Minibinder designs against a DUF86 domain-containing protein

The target was a DUF86 domain-containing protein from a Planctomycetota bacterium.

Target sequence: MNRALLAQKLAQIATCLEEMEPLLGTRLAEFRSTPGHFRLAERDVQLTVDSAVDVNNHLILEAGRQPPETYFDTFLALAQLGALSQALARKLARTTGLRNRIVHEYETVDLGVLHGALREFVRGYRQYIRAVRRRVGI

Starting binder: MLTAAELLRKLFDLIESSESNDSSSFDQFTPDEQRALVRQIKRLDDDFDAFDEFVEEQSSGDSPESRERARDILSYILFFSKARLAKRLQ

In silico complex, binder last:
């Protein structure tokens, strides 16, 4: 197990969550009209999910299992390994749908959906960091 | 009169076929239909077996790509209830 790599990935996630924290209190009208707000949220959601999937794949490989083909299933696999509760894993797996909507170049994510999702997104990934740190001992 | 499940299928099809997708797809429904959709969305958010069954029904093929696409769309739809709630708080 590469504890330093895992700690680095978790710190990247934590930084993204900290950057999004001020956005949680913004009104939708301000968020929608402020590119610095919604572009930051788009980037940090993508980077959070991608970094979490990297952590998931590392833990799955360390358990001697083949990583699933989809981001969604990597979260479910962590629940099977006991690294996440089933409830948390299911919630986080669904954030991959939001991430996938953001990365498709000819489709744009609805800024109202993005804005409305941020609070539970931040809360969920804080729970993720705590659960993985506990599991790994970091 | 469409059932809550039929309304959700209609919303799913709108999101799947649209080059843009947004909460405005939700606004095409009547207020009564919107309430039924919100209840159905909340049920799927709370019941993963129901969520997974809907994904299987909307998968147009046996390929992992078809199943992944359906999961992505439904997962995105579940954020509609959260966006509606955020809208009320403004």
């Amino acid at each position: 197990m590469n504890r330093a790599l895992l700690a680095q990935k978790l710190a990247q996630i934590a930084t993204c969550l900290e950057e999004m924290e001020p956005l949680l209190g913004t009104r939708l009208a301000e968020f929608r009209s402020t590119p610095g707000h919604f572009r930051l949220a788009e980037r940090d959601v993508q980077l959070t999910v991608d970094s979490a999937v990297d952590v998931n794949n590392h833990l799955i490989l360390e358990a001697g299992r083949q990583p699933p083909e989809t981001y969604f299933d990597t979260f479910l696999a962590l629940a099977q390994l006991g690294a996440l509760s089933q409830a948390l894993a299911r919630k986080l797996a669904r954030t991959t749908g939001l991430r996938n909507r953001i990365v498709h170049e000819y489709e744009t994510v609805d800024l109202g959906v993005l804005h409305g999702a941020l609070r539970e997104f931040v809360r969920g990934y804080r729970q993720y960091i705590r659960a993985v740190r506990r599991r790994v001992g970091i | 009169m469409l059932t809550a499940a039929e309304l959700l299928r209609k919303l799913f099809d709108l999101i799947e076929s649209s080059e843009s997708n947004d909460s405005s797809s939700f606004d095409q429904f009547t207020p009564d239909e919107q309430r039924a959709l919100v209840r159905q969305i909340k049920r799927l958010d709370d019941d993963f077996d129901a969520f997974d069954e809907f994904v299987e029904e909307q998968s147009s093929g046996d390929s992992p790509e078809s199943r992944e696409r359906a999961r992505d769309i439904l997962s995105y739809i579940l954020f509609f209830s959260k966006a509606r709630l955020a809208k009320r708080l403004q």

All complexes described here were computer models, and the binding outcomes were predicted from them rather than measured.

Design 1. The swap p.Phe79Gly removed a ring from binder helix 5 that lay against target residues Arg94, Thr95, Leu98, Val113 and Ala117. The modelled interaction got weaker, and the starting binder remained the working design. Gly79 only grazed target Val113, and binder Asp22 came away from target Asp110. With no side chain, glycine probably left this largely nonpolar patch uncovered.

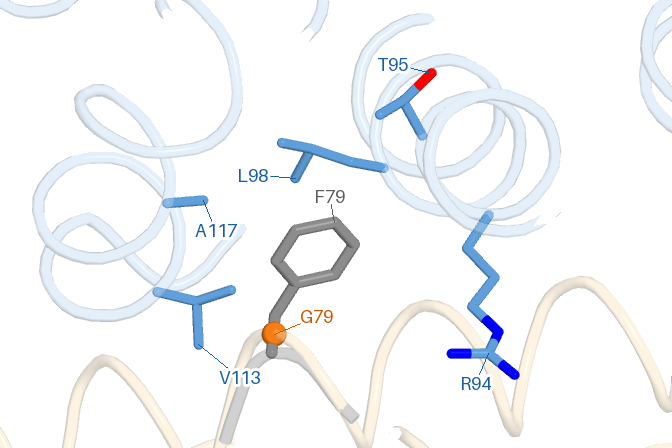
The p.Phe79Gly site, with the old side chain in gray, the new residue in orange and target Arg94, Thr95, Leu98, Val113 and Ala117 in blue. Only one of the repeated predictions is pictured each time, with dashes for its possible hydrogen bonds; some don't hold up in repeat predictions, and the text doesn't count them.

Design 2. In binder helix 4, p.Phe48Pro replaced a ring that touched target Phe72, Leu76 and Arg90. This design far outperformed the starting binder in silico and became the working design. Pro48 kept only the Arg90 contact. Binder Arg71 gained a hydrogen bond to target Thr70, and binder Arg69 formed a salt bridge with target Glu107 while nearing the like-charged Arg101. Binder Asp22 and Ser23 lost contacts with target Asp110, and binder Phe51 loosened from target Phe72. Proline often suits the beginning of a helix, so it may have helped by setting the local backbone shape.

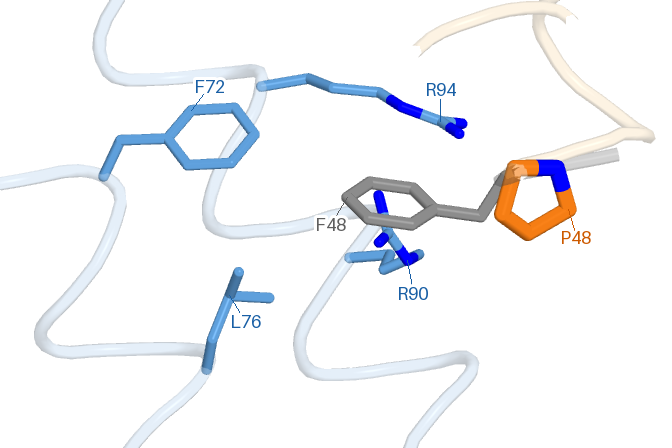
The swap p.Phe48Pro beside target Phe72, Leu76, Arg90 and Arg94.

Design 3. The swap p.Arg71Lys changed a binder residue that hydrogen-bonded to target Thr70, rested on Phe72 and formed a salt bridge with Asp73. It underperformed the working design in silico. Lys71 kept the packing and the salt bridge but lost the hydrogen bond, while binder Phe51 settled back against target Phe72. Positive charge alone seemed insufficient, perhaps because arginine's broad guanidinium group could serve both polar partners at once.

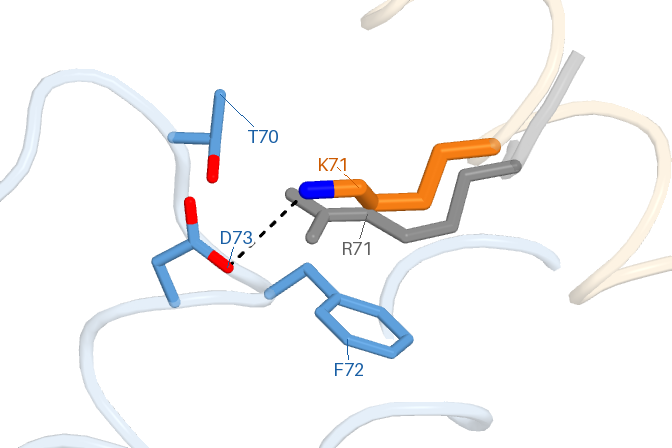
Target Thr70, Phe72 and Asp73 around p.Arg71Lys.

Design 4. Near the binder's C terminus, p.Leu89Tyr altered a residue with no lasting target contact. The modelled interaction was essentially unchanged, and leucine was retained. Tyr89 found no regular partner either, which suggested that the position lay outside the interface.

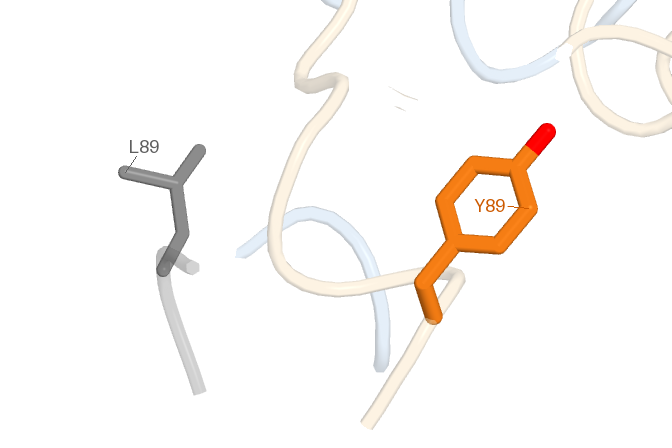
The p.Leu89Tyr site, with the old binder superposed on the new pose and no target residue near enough to draw.

Design 5. With p.Glu19Lys, the charge was reversed on a binder loop residue that only brushed target Tyr106. In silico, the design performed about as well as the working design and was not adopted. Lys19 made the same faint contact, so charge appeared to matter little here.

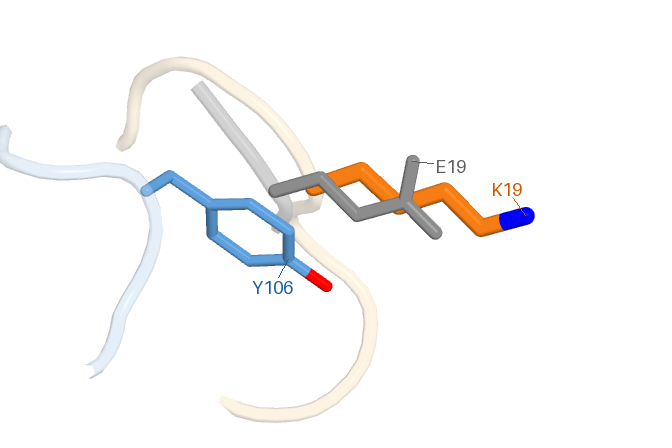
The swap p.Glu19Lys next to target Tyr106.

Design 6. The swap p.Glu19Gln put a neutral amide in place of the same glutamate at the edge of target Tyr106. The modelled interaction got neither noticeably stronger nor weaker, and Glu19 stayed. Gln19 had no consistent contact, although binder Phe51 and Tyr76 gained packing against target Phe72 and Val113, respectively. Acidic, basic and neutral residues had fared alike, as would be expected of a peripheral position.

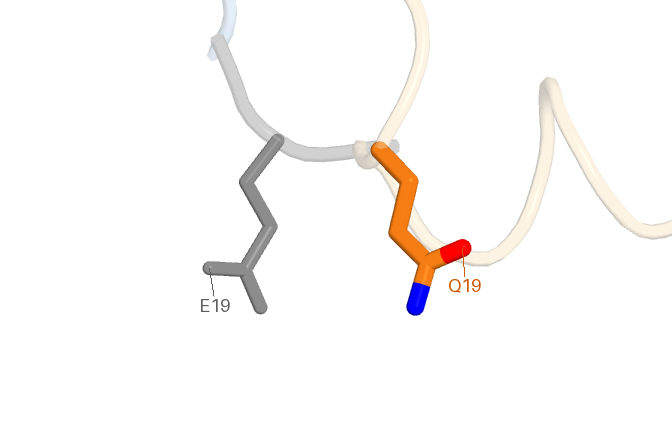
The p.Glu19Gln site, with the old binder overlaid on the new pose and no target residue in range.

Design 7. The swap p.Pro48Val exchanged the binder proline that leaned on target Arg90. The modelled interaction got much weaker. Val48 still met Arg90, and binder Asp22 and Phe51 regained packing on target Asp110 and Phe72, so lost contacts did not explain the result. Both valine and phenylalanine fell well short of proline, which pointed to its constrained backbone as the useful feature.

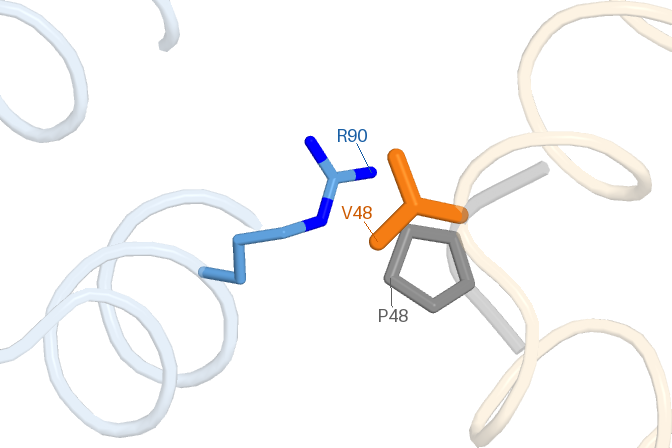
Target Arg90 alongside p.Pro48Val.

Design 8. In binder helix 2, p.Asp22Trp replaced an aspartate in light contact with target Arg101 and Thr108. The design underperformed by a wide margin in silico. Its placement on the target was too uncertain for new contacts to be assigned. A bulky indole may have fitted poorly at this polar edge, and losing a negative charge near Arg101 may have added to the cost.

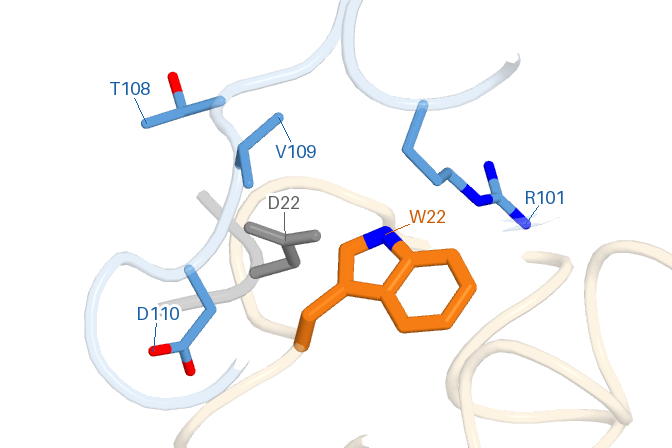
The swap p.Asp22Trp with target Arg101, Thr108, Val109 and Asp110.

Design 9. The swap p.Gln90Asp made the binder's last residue acidic, at a position with no persistent target contact. It made no appreciable difference in silico and was not kept. Asp90 likewise stayed clear of the target, presumably leaving the added charge in solvent.

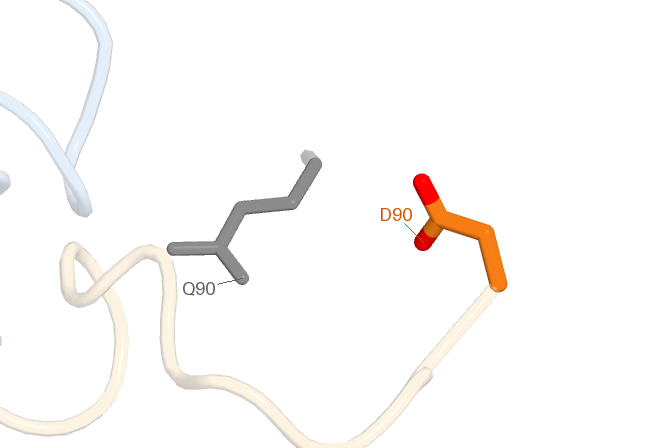
The p.Gln90Asp site, with the old binder superposed on the new pose and no target residue close enough to show.

Design 10. In binder helix 3, p.Asp45Tyr replaced an aspartate that held target Arg94 through a salt bridge and a backbone hydrogen bond. The result was a weaker modelled interaction. Tyr45 kept the backbone bond and lay against Arg94 but could not pair with its charge. Binder Arg69 also lost its salt bridge to target Glu107, and binder Asp72 its packing on target Asn100. Aromatic contact was apparently a poor substitute for an acid beside Arg94.

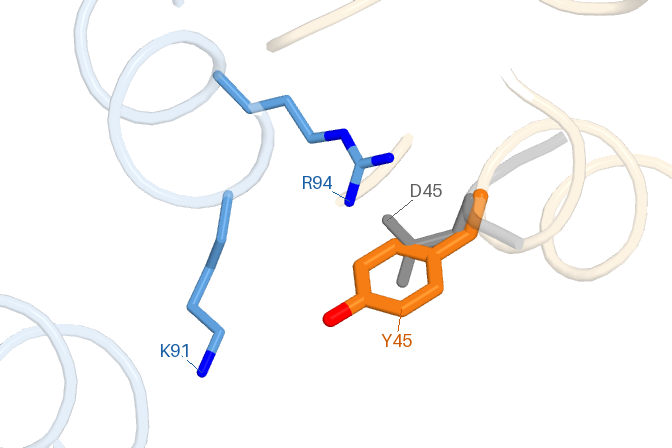
Target Lys91 and Arg94 near p.Asp45Tyr.

Design 11. The paired swaps p.Ile15Gln/p.Phe51Met changed binder Ile15, which skimmed target Arg101, and binder Phe51, which lightly touched target Phe72 and Arg94. Together they greatly underperformed the working design in silico. The model gave no reliable arrangement of the complex. Both original residues were hydrophobic and may have supported the binder's own fold, but the loss could not be assigned to either swap.

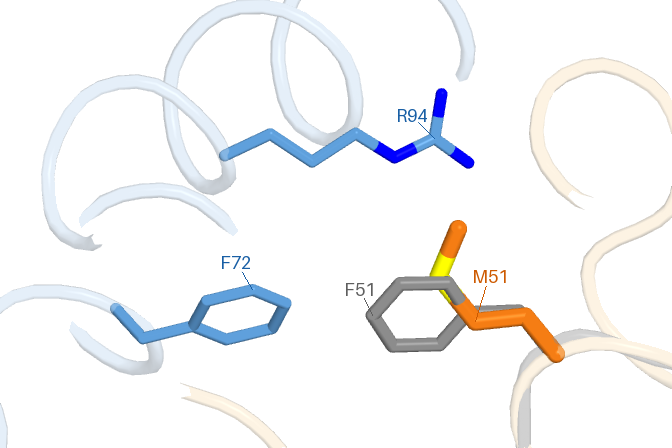
The p.Phe51Met swap with target Phe72 and Arg94, the variant overlaid on the earlier design's pose.

Design 12. The swap p.Asp22Pro returned to the binder aspartate that grazed target Arg101 and Thr108. The modelled interaction became far weaker. Pro22 made only glancing contact with target Asp110 and Val113. Binder Asn21 and Ser23 picked up contacts with Asp110, and binder Asp72 with target Gly97, while binder Arg69 left the vicinity of target Arg101. However, binder Arg71 lost its hydrogen bond to target Thr70, and binder Ala83 parted from Val113. Proline removed a charge and restricted the backbone, which may have unsettled the fit well beyond helix 2.

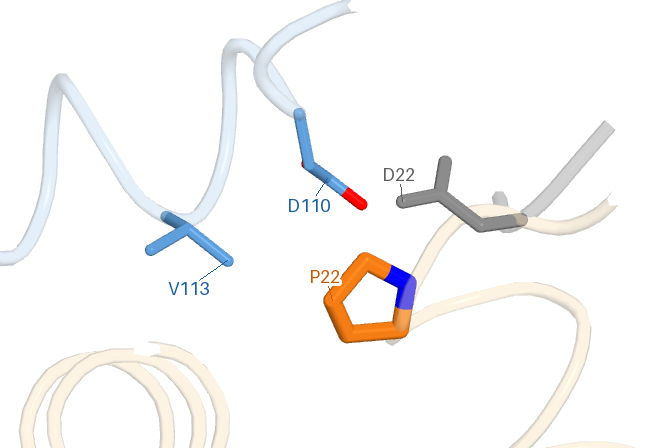
The swap p.Asp22Pro with target Asp110 and Val113, the old binder superposed on the new pose.

Design 13. In binder helix 1, p.Ile15Val shortened a side chain in marginal contact with target Arg101. The design was roughly level with the working design in silico, and isoleucine stayed. Val15 made a backbone hydrogen bond to Arg101. In this setting, the smaller branched side chain seemed an adequate replacement.

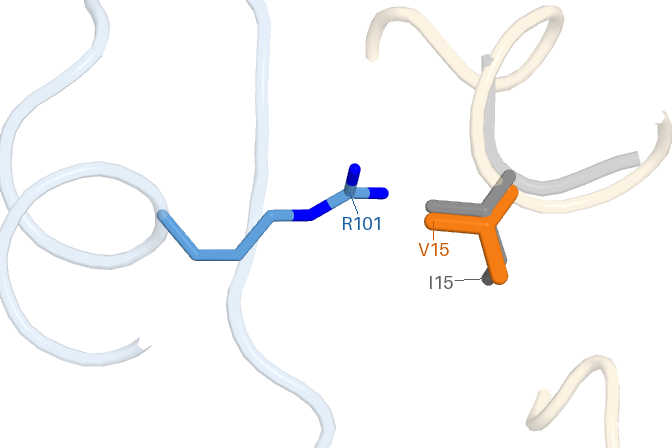
The swap p.Ile15Val beside target Arg101.

Design 14. The swap p.Asp22Glu lengthened the binder acid lying at the fringe of target Arg101 and Thr108. The modelled interaction held about steady, and the swap was not carried forward. Glu22 brushed target Arg32 and Thr108, and binder Phe51 packed against target Phe72. Set beside the tryptophan and proline results, this suggested that position 22 preferred an acid, with some freedom in length.

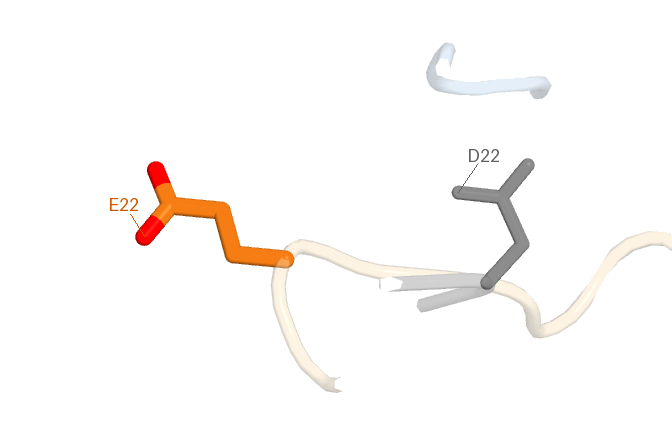
The p.Asp22Glu site, with the old binder overlaid on the new pose and no target residue near enough to draw.

Design 15. In binder helix 5, p.Phe80Val replaced a ring that rested on target Val113. The modelled interaction got stronger, and this became the working design, now carrying Pro48 and Val80. Valine kept the Val113 contact while the binder shifted on the target. Binder Asp22 packed against target Asp110, which binder Ser23 engaged through backbone and side-chain hydrogen bonds. Binder Asp45 lost its backbone bond to target Arg94, and binder Arg69 left both target Glu107 and the like-charged Arg101. The smaller side chain plausibly let helix 2 settle against the target's Asp110 loop.

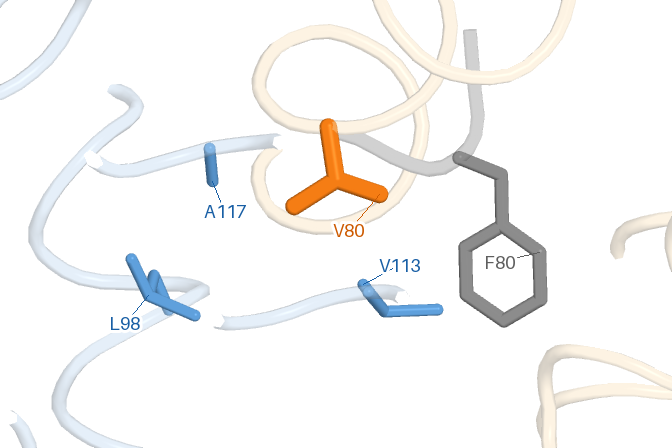
Target Leu98, Val113 and Ala117 around p.Phe80Val.

Design 16. The swap p.Ile15Val was repeated in the new working design, where binder Ile15 made a backbone hydrogen bond to target Arg101. It underperformed heavily in silico. Val15 kept that bond, and the contacts offered no explanation. Since the same swap had been neutral alongside Phe80, shrinking both residues may have left the binder underpacked. Tolerance in one background did not carry over to the next.

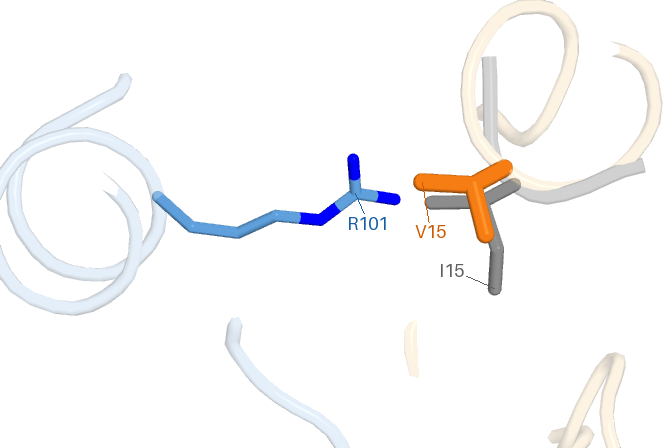
Target Arg101 next to p.Ile15Val.

Design 17. The swaps p.Asp72Ser/p.Lys82Met both fell in binder helix 5. Asp72 had packed against and hydrogen-bonded to target Asn100, while Lys82, originally paired with target Glu120, by now had no stable partner. The pair outperformed the working design in silico, and both swaps were carried forward. Ser72 kept just the hydrogen bond, and Met82 made no lasting contact. Binder Ala83 and Ala86 came to rest on target Glu120, while binder Asp45 lost packing on target Arg94. Helix 5 may have seated more closely, though neither swap could be credited alone.

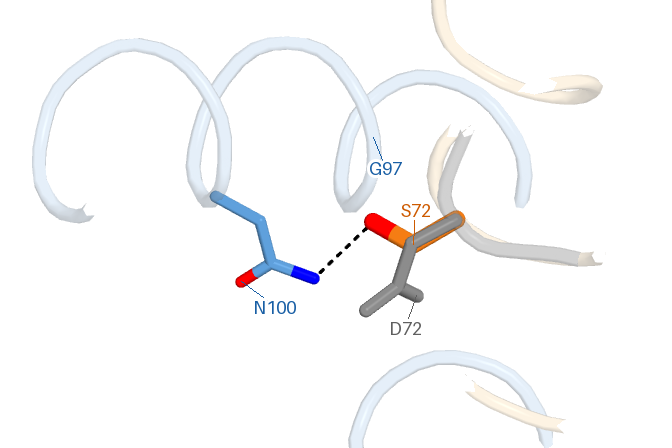
The p.Asp72Ser swap with target Gly97 and Asn100.

Design 18. With p.Glu68Met, a nonpolar side chain replaced the binder glutamate lying against target Thr70. Little changed in the modelled interaction, so Glu68 was retained. Met68 touched Thr70 as well, although binder Arg71 lost its hydrogen bond to that residue. The contact at position 68 probably depended more on side-chain reach than on charge.

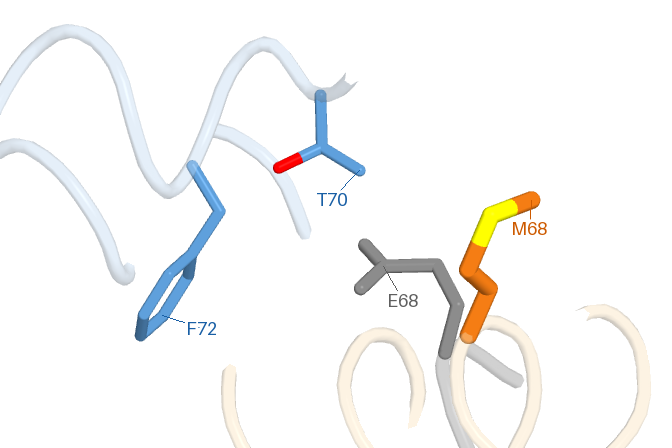
Target Thr70 and Phe72 beside p.Glu68Met.

Design 19. The swap p.Ser72Asn enlarged the binder serine that hydrogen-bonded to target Asn100. The modelled interaction got weaker, and serine stayed. Asn72 kept the bond and added packing on Asn100, much as aspartate had. Binder Asp45 regained packing on target Arg94, but binder Glu68 came off target Thr70. A small polar residue seemed to suit this spot, perhaps because a larger one held helix 5 slightly away from the target.

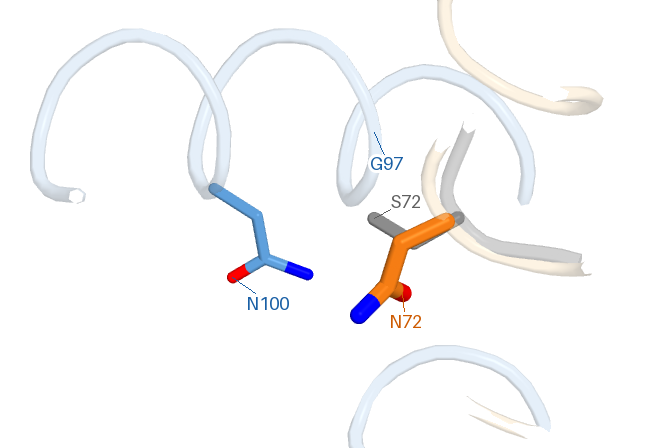
The swap p.Ser72Asn near target Gly97 and Asn100.

The best design overall was design 17, which carried p.Phe48Pro/p.Asp72Ser/p.Phe80Val/p.Lys82Met. It far outperformed the starting binder in silico, and its interface was predicted with confidence.

Final binder: MLTAAELLRKLFDLIESSESNDSSSFDQFTPDEQRALVRQIKRLDDDPDAFDEFVEEQSSGDSPESRERARSILSYILFVSMARLAKRLQ

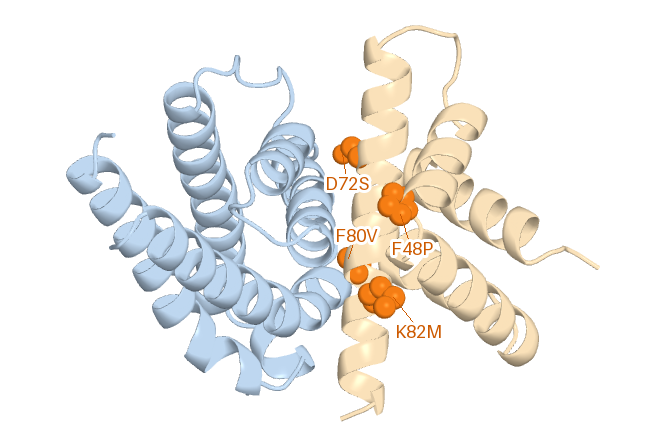
The whole final complex, with the target in pale blue, the binder in pale orange and side chains that differ from the start as orange spheres.

Against this target, the predictions favored an interface carried mainly by binder helix 5. At its centre was a large hydrophobic side chain, Phe79, lying against target Lys91, Arg94, Thr95, Leu98, Glu120 and Phe121. Compact residues were preferred nearby: nonpolar Val80 on target Val113, and polar Ser72 bonded to target Asn100. Binder Tyr76 covered target Gly97, Leu98, Arg101 and Val113, binder Ser75 and Leu78 met target Arg94, and binder Ala83 and Ala86 met target Glu120, although none of these binder positions was varied.

Around that centre, the models favored arginine at binder position 71 for target Thr70, Phe72 and Asp73, aspartate at 45 for target Arg94, and an acid at 22. In the final complex, Asp22 paired with target Arg101 and joined binder Ser23 in holding target Asp110. Proline was strongly preferred at 48, as was isoleucine at 15 once Val80 was present, whereas positions 19, 68, 89 and 90 were indifferent to the swaps tried. The changes predicted to weaken binding were stripping the side chain from 79, putting tryptophan or proline at 22, tyrosine at 45, valine at 48, lysine at 71 or asparagine at 72, and combining glutamine at 15 with methionine at 51.